# Mutating a nanobody against acylphosphatase

The target is an acylphosphatase from Paracoccaceae: MAAIIHERFVLSGDVGAPEFPAWIARHAARLGLQARMGPRSAGRLELTVGGPPDLVDAMELGCSLGPIGVWVETVDRESIGPEGARNVP

The starting binder is a nanobody, numbered sequentially along its chain: QVQLVESGGGLVQAGGSLRLSCAASGRTSSIYLMGWFRQAPGKERDIVAAIRTSDDRTYYADSVKGRFTISRDNAKNTVYLQMNSLKPEDTAVYYCNALAYLPGSTPTRMSWGQGTQVTVSS

Predicted structure:
Amino acid sequence: MAAIIHERFVLSGDVGAPEFPAWIARHAARLGLQARMGPRSAGRLELTVGGPPDLVDAMELGCSLGPIGVWVETVDRESIGPEGARNVP
Amino acid sequence: QVQLVESGGGLVQAGGSLRLSCAASGRTSSIYLMGWFRQAPGKERDIVAAIRTSDDRTYYADSVKGRFTISRDNAKNTVYLQMNSLKPEDTAVYYCNALAYLPGSTPTRMSWGQGTQVTVSS
Repeated sequence: MAAIIHERFVLSGDVGAPEFPAWIARHAARLGLQARMGPRSAGRLELTVGGPPDLVDAMELGCSLGPIGVWVETVDRESIGPEGARNVP
Repeated sequence: QVQLVESGGGLVQAGGSLRLSCAASGRTSSIYLMGWFRQAPGKERDIVAAIRTSDDRTYYADSVKGRFTISRDNAKNTVYLQMNSLKPEDTAVYYCNALAYLPGSTPTRMSWGQGTQVTVSS
């Protein structure tokens, strides 16, 4: 049984498409993950993700793909410790 | 910096099998995560399976668990998707994707394949 991990994803690129947050929510729902949207702009999108490591990997790969009209240039993952998890927005 | 070439698609009857391949070339030592997606007509691309290169940890979508197996050949930087007990609902274009570190350790999506068509007839 895999442990639950909490991570912050920072997506950079052409990620400001209005349909991208809904796409992310659908992807997270299909995986059974909890994902919480953070700050967004045309070039940057943050979210936090909690779940088993294999599902978090699948989430990262899916976020890097995105829907048509989105171009994710980079994905940065940062582990959130117990303190960081308590402060997830 | 990383190029991906998919192969192995085709037409198959329900209950049949296919093996997809995704060969990576270029700066392949920096690849840390690879996976397969599919897009059926009129649907969004959806994840099928993924594998982490450091420990071969795998993920499978519920719709394919027990029927599909993702694996890789460490020596060839090639990822396979063995698809057994195929159903008409598996009909889609299958895409390979990989994530690799850029110089300086920032992870990035490096490449997509062009896709390979899988058609499962009833």

All structures and binding effects here come from computation, not from measurement.

## CDR2 and CDR3

The binder's Tyr59, in CDR2, rests against the target's Leu31, Asp54, Leu55 and Ala58. Would Y59W outcompete the starting design, our baseline? No, it is predicted to lose badly. The mutant has no reliable binding pose, perhaps because tryptophan's larger rings don't fit this spot.

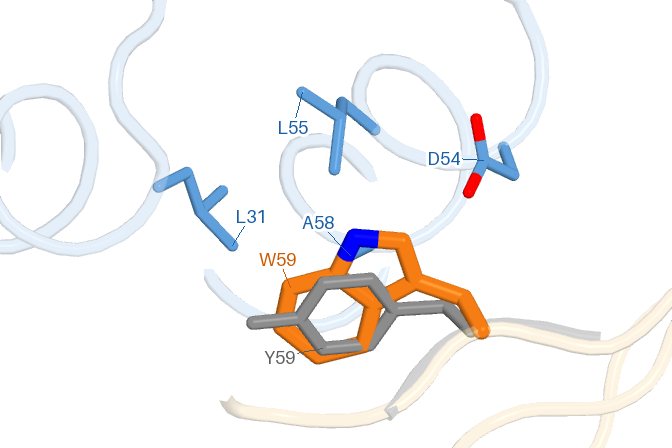
Y59W overlaid on the baseline pose near the target's Leu31, Asp54, Leu55 and Ala58, with the old side chain gray, the new one orange and target residues blue. These views use one predicted model apiece and draw its polar contacts as dashes; some don't hold up in repeat predictions, and the text doesn't count them.

Pro107, in the binder's CDR3, only grazes the target strand at Thr74, Val75 and Asp76. True or false: P107A would boost affinity. True, predicted affinity goes up, and this becomes the baseline. Ala107 packs against Asp76, and the binder's Thr108 gains a hydrogen bond to the target's Glu60. Removing proline's ring may let the loop settle along the strand.

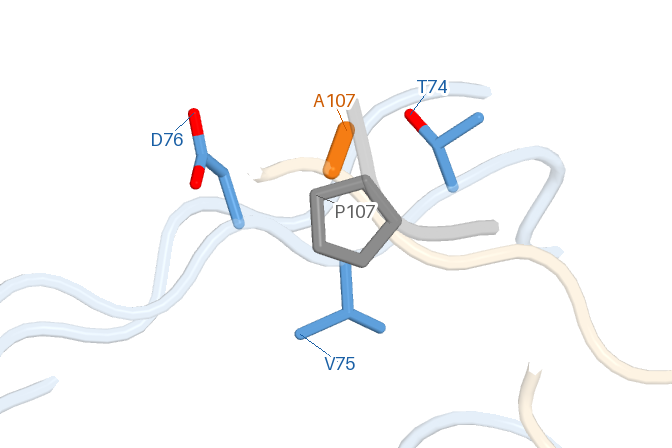
P107A beside the target's Thr74, Val75 and Asp76.

Further along CDR3, Met110 lies on the target's Leu61, Ser64 and Leu65. Does M110P bring about stronger binding? Yes, the prediction is stronger, so the mutation stays. Pro110 keeps only the Ser64 contact, while the binder's Leu33 gains packing on the target's Glu60. Proline restricts the backbone and may hold the loop in a useful shape.

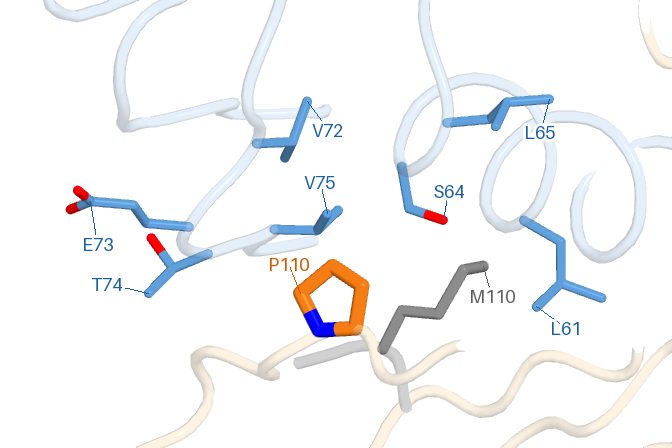
M110P with the target's Leu61, Ser64, Leu65 and Val72 to Val75.

Consider Y59N, replacing the binder tyrosine that still covers the target's Leu31, Asp54, Leu55 and Ala58. Does it raise, lower or preserve binding? It lowers predicted binding and is dropped. Asn59 touches Asp54 and hydrogen-bonds to its backbone, which seems a poor trade for the ring's broad nonpolar contact.

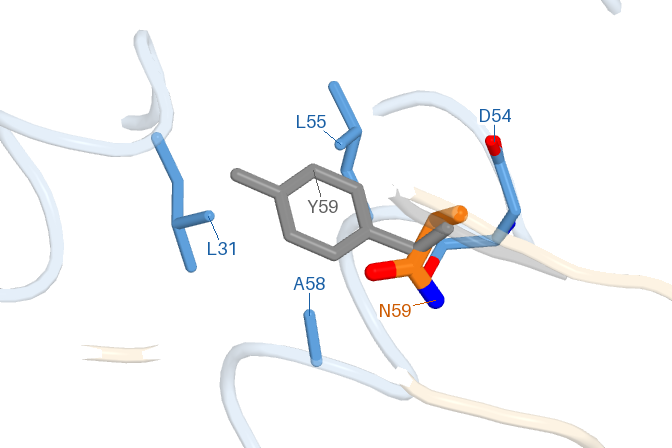
Y59N near the target's Leu31, Asp54, Leu55 and Ala58.

The binder's Tyr32 hydrogen-bonds to the target's Glu60 and Arg77, and its Asp56 has no lasting contact. Its Arg57 touches the target's Pro53 and Asp54 and pairs with Asp57, near the like-charged Arg77, while Tyr59 sits as before. Would Y32H, D56G, R57T and Y59G together outcompete the baseline? Yes, plausibly they would, and all four carry forward.

His32 keeps the Glu60 bond, Gly56 stays clear, Thr57 rests on Asp54 and Gly59 just brushes it. The binder's Ile47 and Ala50 now reach the target's Leu31 and Ala58, respectively. A slimmer CDR2 may let the binder reseat itself, though no single mutation can take the credit.

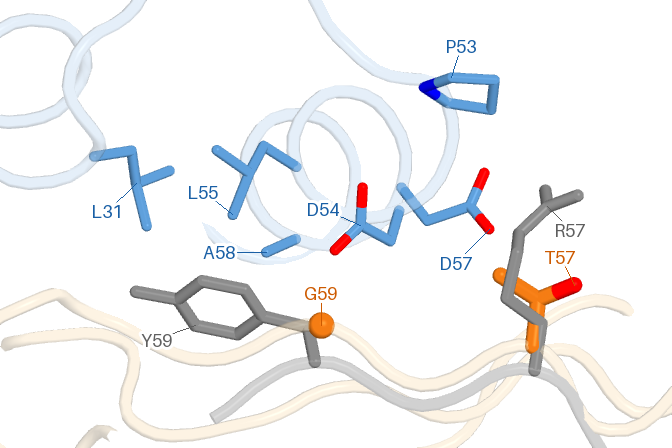
Y59G and R57T with the target's Leu31 and helix residues from Pro53 to Ala58.

## Around the target's Leu61

The binder's Leu33, in CDR1, packs against the target's Asp57, Glu60 and Leu61. True or false: L33I would boost affinity. False; computed affinity goes down, and Leu33 stays. Isoleucine touches the same residues, but it branches next to the backbone and may fit them less comfortably.

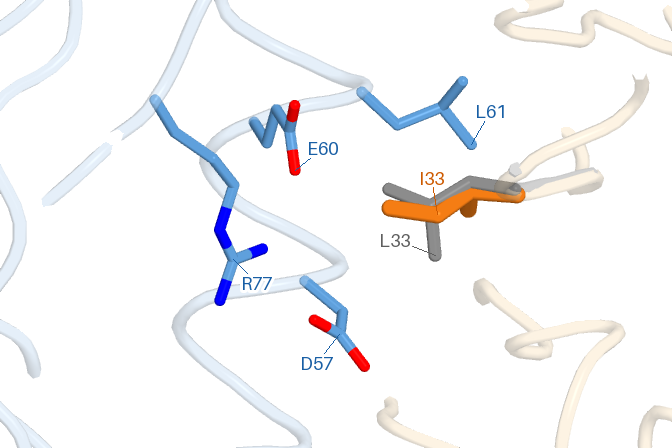
L33I among the target's Asp57, Glu60, Leu61 and Arg77.

Asn97, at the base of CDR3, makes only glancing contact with the target's Leu61, Ser64 and Leu65. Does N97V bring about stronger binding? No, modelled binding weakens, so it is set aside. Val97 packs on Leu61, but the binder's Pro110 loses a contact it now has with the target's Val72, hinting that the loop shifts.

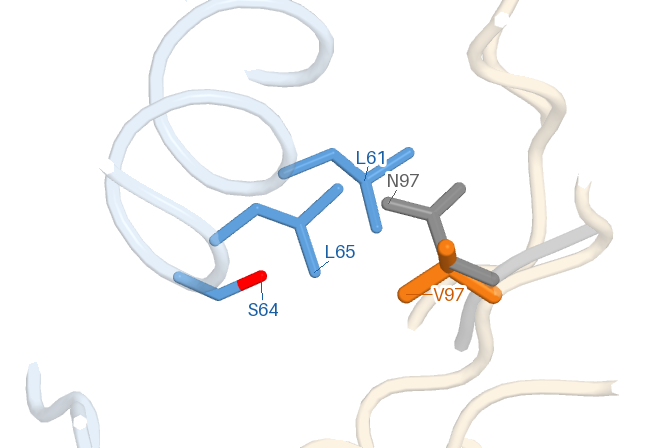
N97V facing the target's Leu61, Ser64 and Leu65.

Consider A98V, at a binder alanine that scarcely meets the target's Leu61. Does it raise, lower or preserve binding? It roughly preserves predicted binding, and the baseline stands. Valine is just as peripheral, so its extra carbons probably have little to grip.

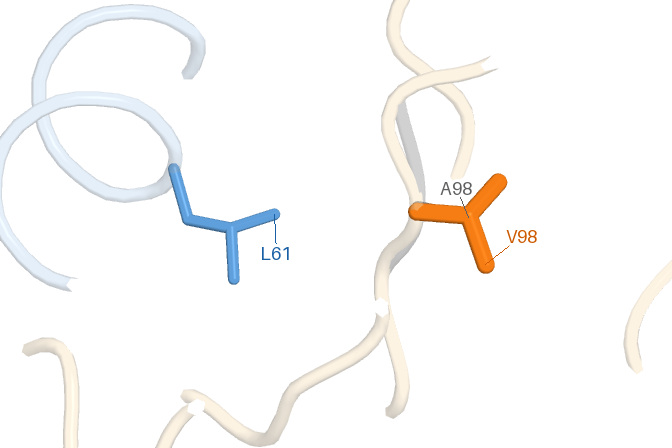
A98V near the target's Leu61.

The binder's Leu33 and Asn97 flank the target's Leu61, its Arg52 forms a salt bridge with the target's Asp57, and its Pro110 sits on Ser64 and Val72. Would L33P, R52I, N97E and P110M together outcompete the baseline? No, they are expected to lose heavily and are discarded. No dependable pose emerges. The set removes a salt bridge, puts charge beside a leucine and undoes a helpful proline, any of which could matter.

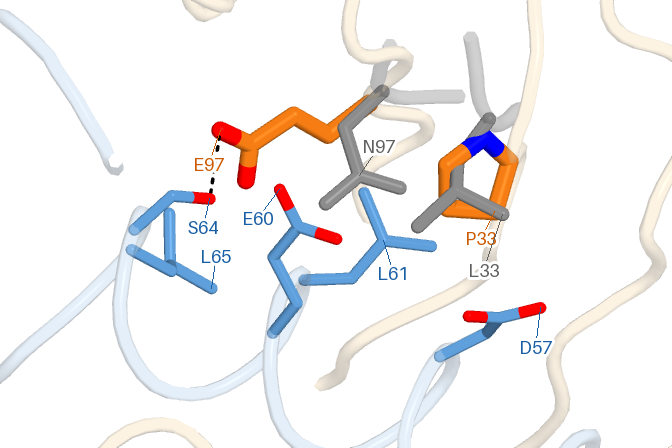
L33P and N97E with the target's Asp57, Glu60, Leu61, Ser64 and Leu65.

## The target's strand and neighboring helix

The binder's Thr106, in CDR3, hydrogen-bonds to the target's Asp76. True or false: T106S would boost affinity. False; predicted affinity stays about level, and threonine remains. Serine makes the same bond, suggesting that the hydroxyl matters more than the methyl group.

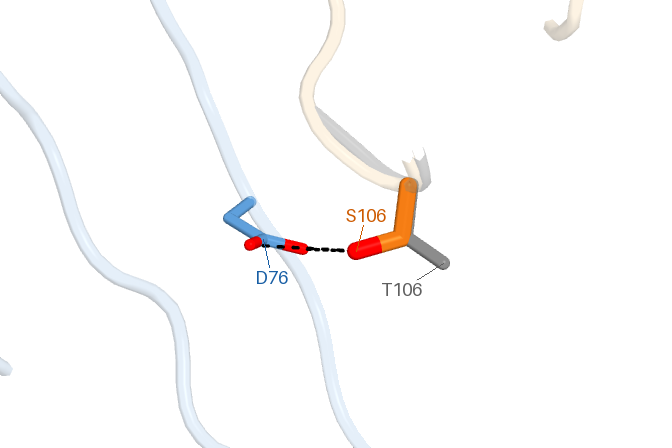
T106S beside the target's Asp76.

The binder's Gly35, Gly59 and Arg109 lightly touch the target's Leu61, Asp54 and Glu73, respectively, and its Thr57 packs on Asp54. Do G35Y, T57I, G59P and R109L together bring about stronger binding? No, predicted binding weakens sharply, and none is kept. The complex has no convincing arrangement. Tyrosine may crowd the helix at Leu61, but the other mutations cloud the cause.

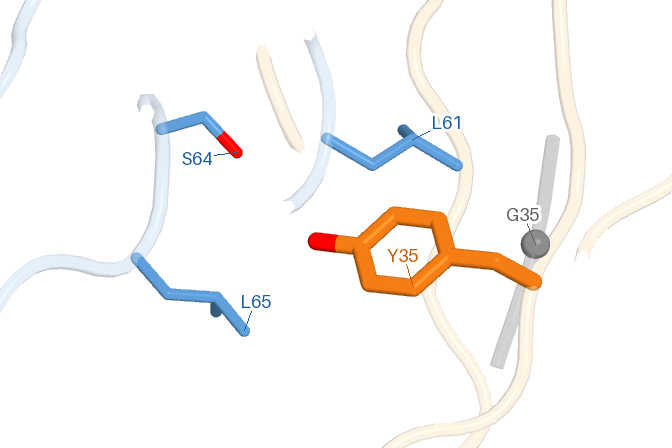
G35Y near the target's Leu61, Ser64 and Leu65.

Consider G59L, A107W, R109I and P110S together. The binder's Gly59 and Arg109 skim the target's Asp54 and Glu73, while Ala107 packs on Asp76, and Pro110 on Ser64 and Val72. Does the set raise, lower or preserve binding? It greatly lowers modelled binding and is dropped. Leu59 reaches the target's Leu55 and Ala58, but Trp107 moves to Thr74, Ile109 has no steady partner and Ser110 hardly meets Ser64. CDR3 seems to lose its seating.

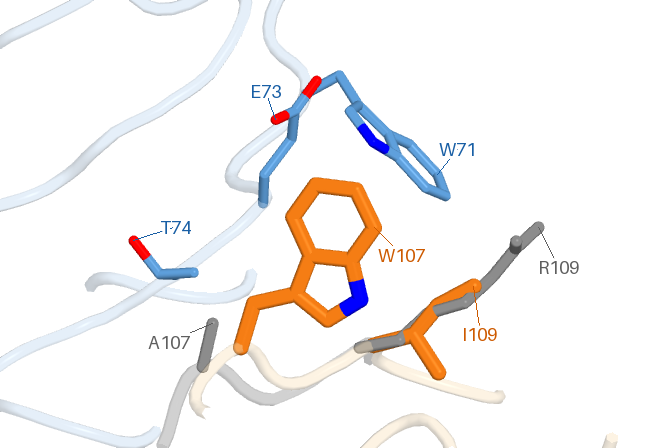
A107W and R109I by the target's Trp71, Glu73 and Thr74, with the old binder overlaid on the new pose.

The binder's Ala107 lies against the target's Asp76. Would A107P outcompete the baseline? No, it is predicted to lose by a wide margin, so alanine stays. No trustworthy pose is found. Proline's ring may keep the neighboring Thr108 from making the backbone hydrogen bonds it now forms with the target's Val75.

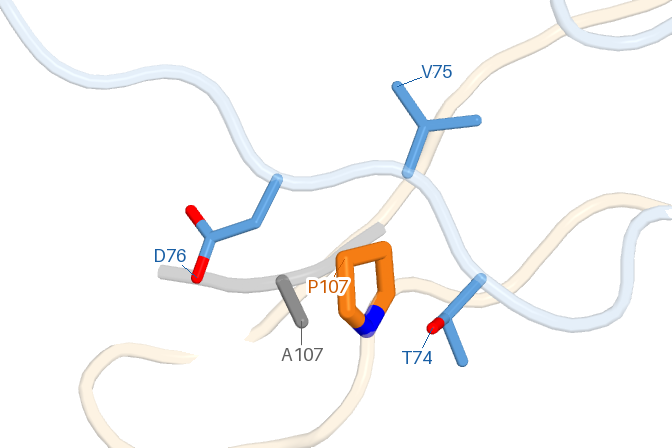
A107P overlaid on the baseline pose beside the target's Thr74, Val75 and Asp76.

The binder's Thr57 touches the target's Asp54, Ser105 has no regular partner, Thr108 bonds to Val75, and Pro110 packs on Ser64 and Val72. True or false: T57R, S105T, T108V and P110L together would boost affinity. False; computed affinity falls steeply, and the baseline holds.

Arg57 regains its salt bridge to the target's Asp57 as the binder's Arg52 loses its own, and Thr105 stays clear. Val108 keeps the backbone pairing with Val75 but lacks a hydroxyl to bond with, while Leu110 trades Val72 for Leu65. The loss may be shared among these changes.

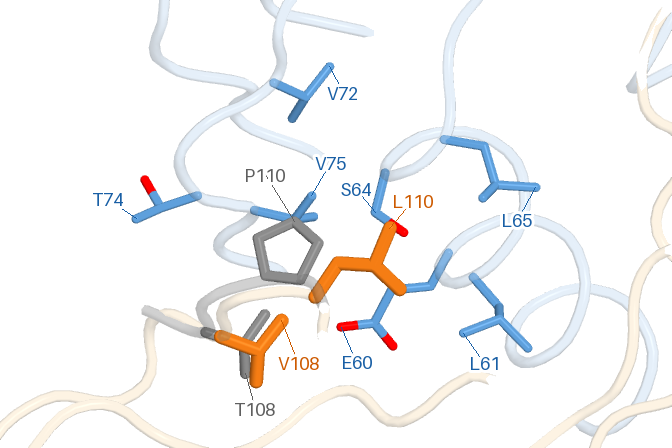
T108V and P110L with the target's Glu60, Leu61, Ser64, Leu65, Val72, Thr74 and Val75.

## The helix face from Asp54 to Ser64

The binder's Ala50, in CDR2, meets the target's Ala58. Does A50P bring about stronger binding? No, binding is expected to weaken, and alanine is retained. Pro50 adds contact with the target's Asp57, but the binder's Arg45 loses a backbone hydrogen bond with the target's His27. Proline may distort the binder's backbone here.

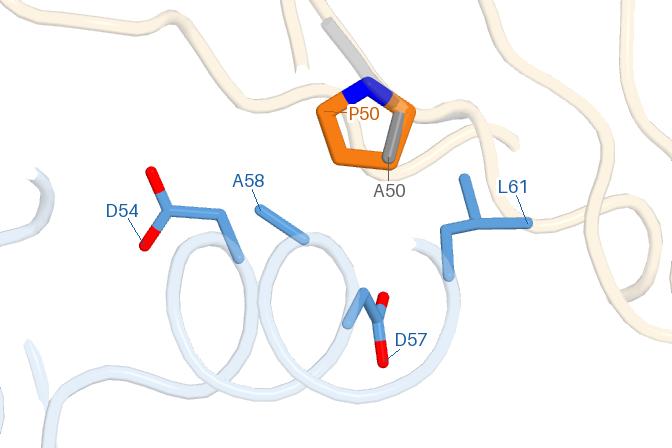
A50P facing the target's Asp54, Asp57, Ala58 and Leu61.

Consider L33V, at the binder leucine spanning the target's Asp57, Glu60 and Leu61. Does it raise, lower or preserve binding? It lowers predicted binding substantially and is not adopted. Valine reaches only Leu61. Together with the isoleucine mutant, this suggests that both leucine's length and its shape count.

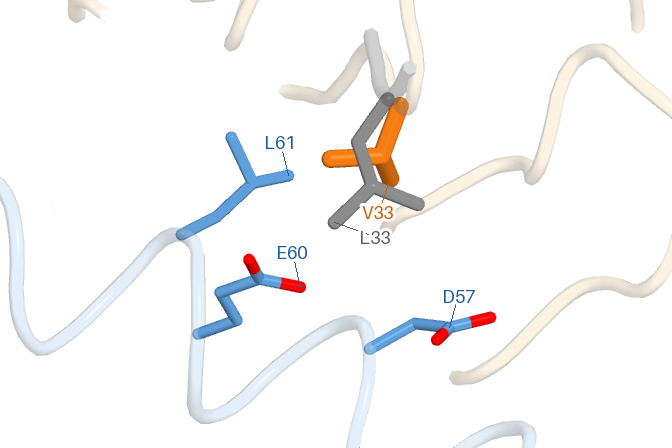
L33V with the target's Asp57, Glu60 and Leu61.

The binder's Gly35 makes faint contact with the target's Leu61. Would G35V outcompete the baseline? No, it is predicted to fall far behind, so glycine stays. As with the mutant containing Tyr35, there is no credible pose. Glycine probably leaves room that Leu61 needs.

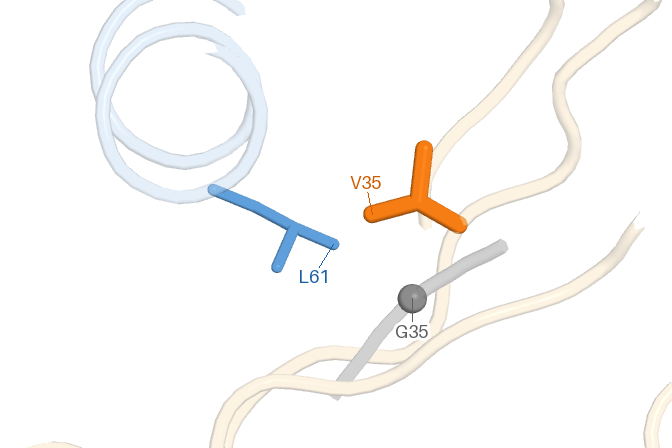
G35V next to the target's Leu61.

The binder's Leu99, in CDR3, packs on the target's Glu60 and Leu61. True or false: L99K would boost affinity. False; modelled affinity drops sharply, and leucine remains. Lys99 keeps those contacts, reaches the target's Val75 and hydrogen-bonds to Ser64, yet forms no salt bridge with Glu60. Burying an unpaired charge likely costs more than the new contacts return.

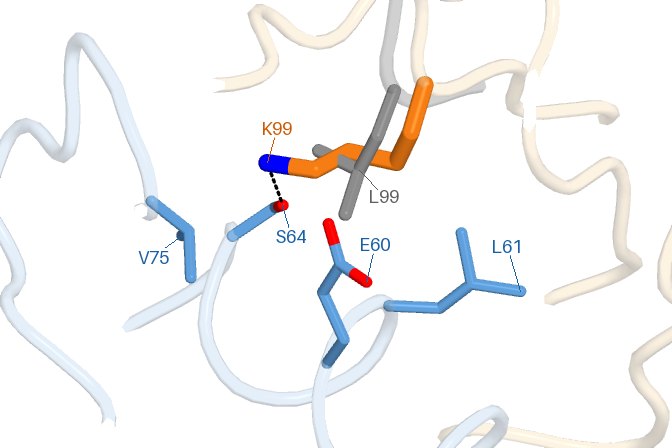
L99K among the target's Glu60, Leu61, Ser64 and Val75.

The binder's Gly59 just brushes the target's Asp54. Does G59S bring about stronger binding? No, predicted binding weakens, and glycine is kept. Like asparagine before it, serine touches Asp54 and bonds to its backbone without benefit. The contacts don't clearly explain the loss.

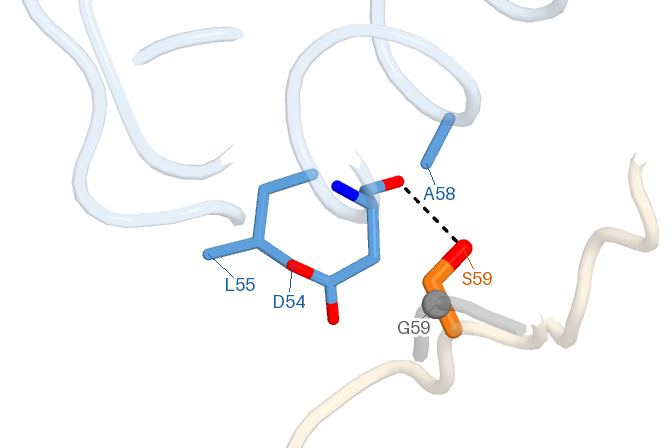
G59S near the target's Asp54, Leu55 and Ala58.

## What this target wants

The best design carries Y32H, D56G, R57T, Y59G, P107A and M110P, and is predicted to bind far better than the start, in a confidently modelled pose: QVQLVESGGGLVQAGGSLRLSCAASGRTSSIHLMGWFRQAPGKERDIVAAIRTSDGTTGYADSVKGRFTISRDNAKNTVYLQMNSLKPEDTAVYYCNALAYLPGSTATRPSWGQGTQVTVSS

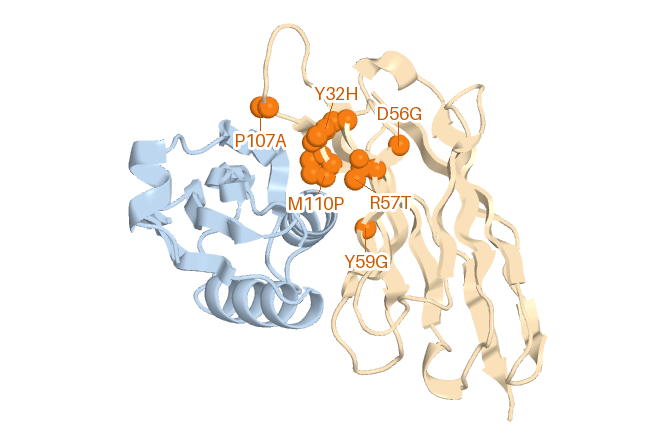
The final complex, with the target pale blue, the binder pale orange and side chains that differ from the start as orange spheres.

The predictions favor a nonpolar cradle for the target's Leu61, made by the binder's Leu33, Ile47 and Leu99, with Gly35 leaving space. They disfavor isoleucine or valine at 33, bulk at 35, valine at 97 and lysine at 99.

Along the target's strand, they favor a CDR3 with a hydroxyl at 106 for Asp76, alanine at 107, Thr108 bonding to the Val75 backbone, and proline at 110. Proline's value depends on position, since it fares poorly at binder positions 50 and 107.

In CDR2, the favored design has small residues: Ala50, Gly56, Thr57 and Gly59, the last three adopted only as part of a group. At 59, tryptophan and asparagine do worse than tyrosine, and serine worse than glycine.

Around this core, the modelled binder's His32 bonds to the target's Glu60 and its Arg52 pairs with Asp57. Its framework residues Glu44 and Asp46 meet the target's Arg26 and Arg30, while Phe37 and Arg45 cover Leu65, though these framework positions go untested. Overall, the predictions reward fit and loop shape, and an added contact is no guarantee of a gain.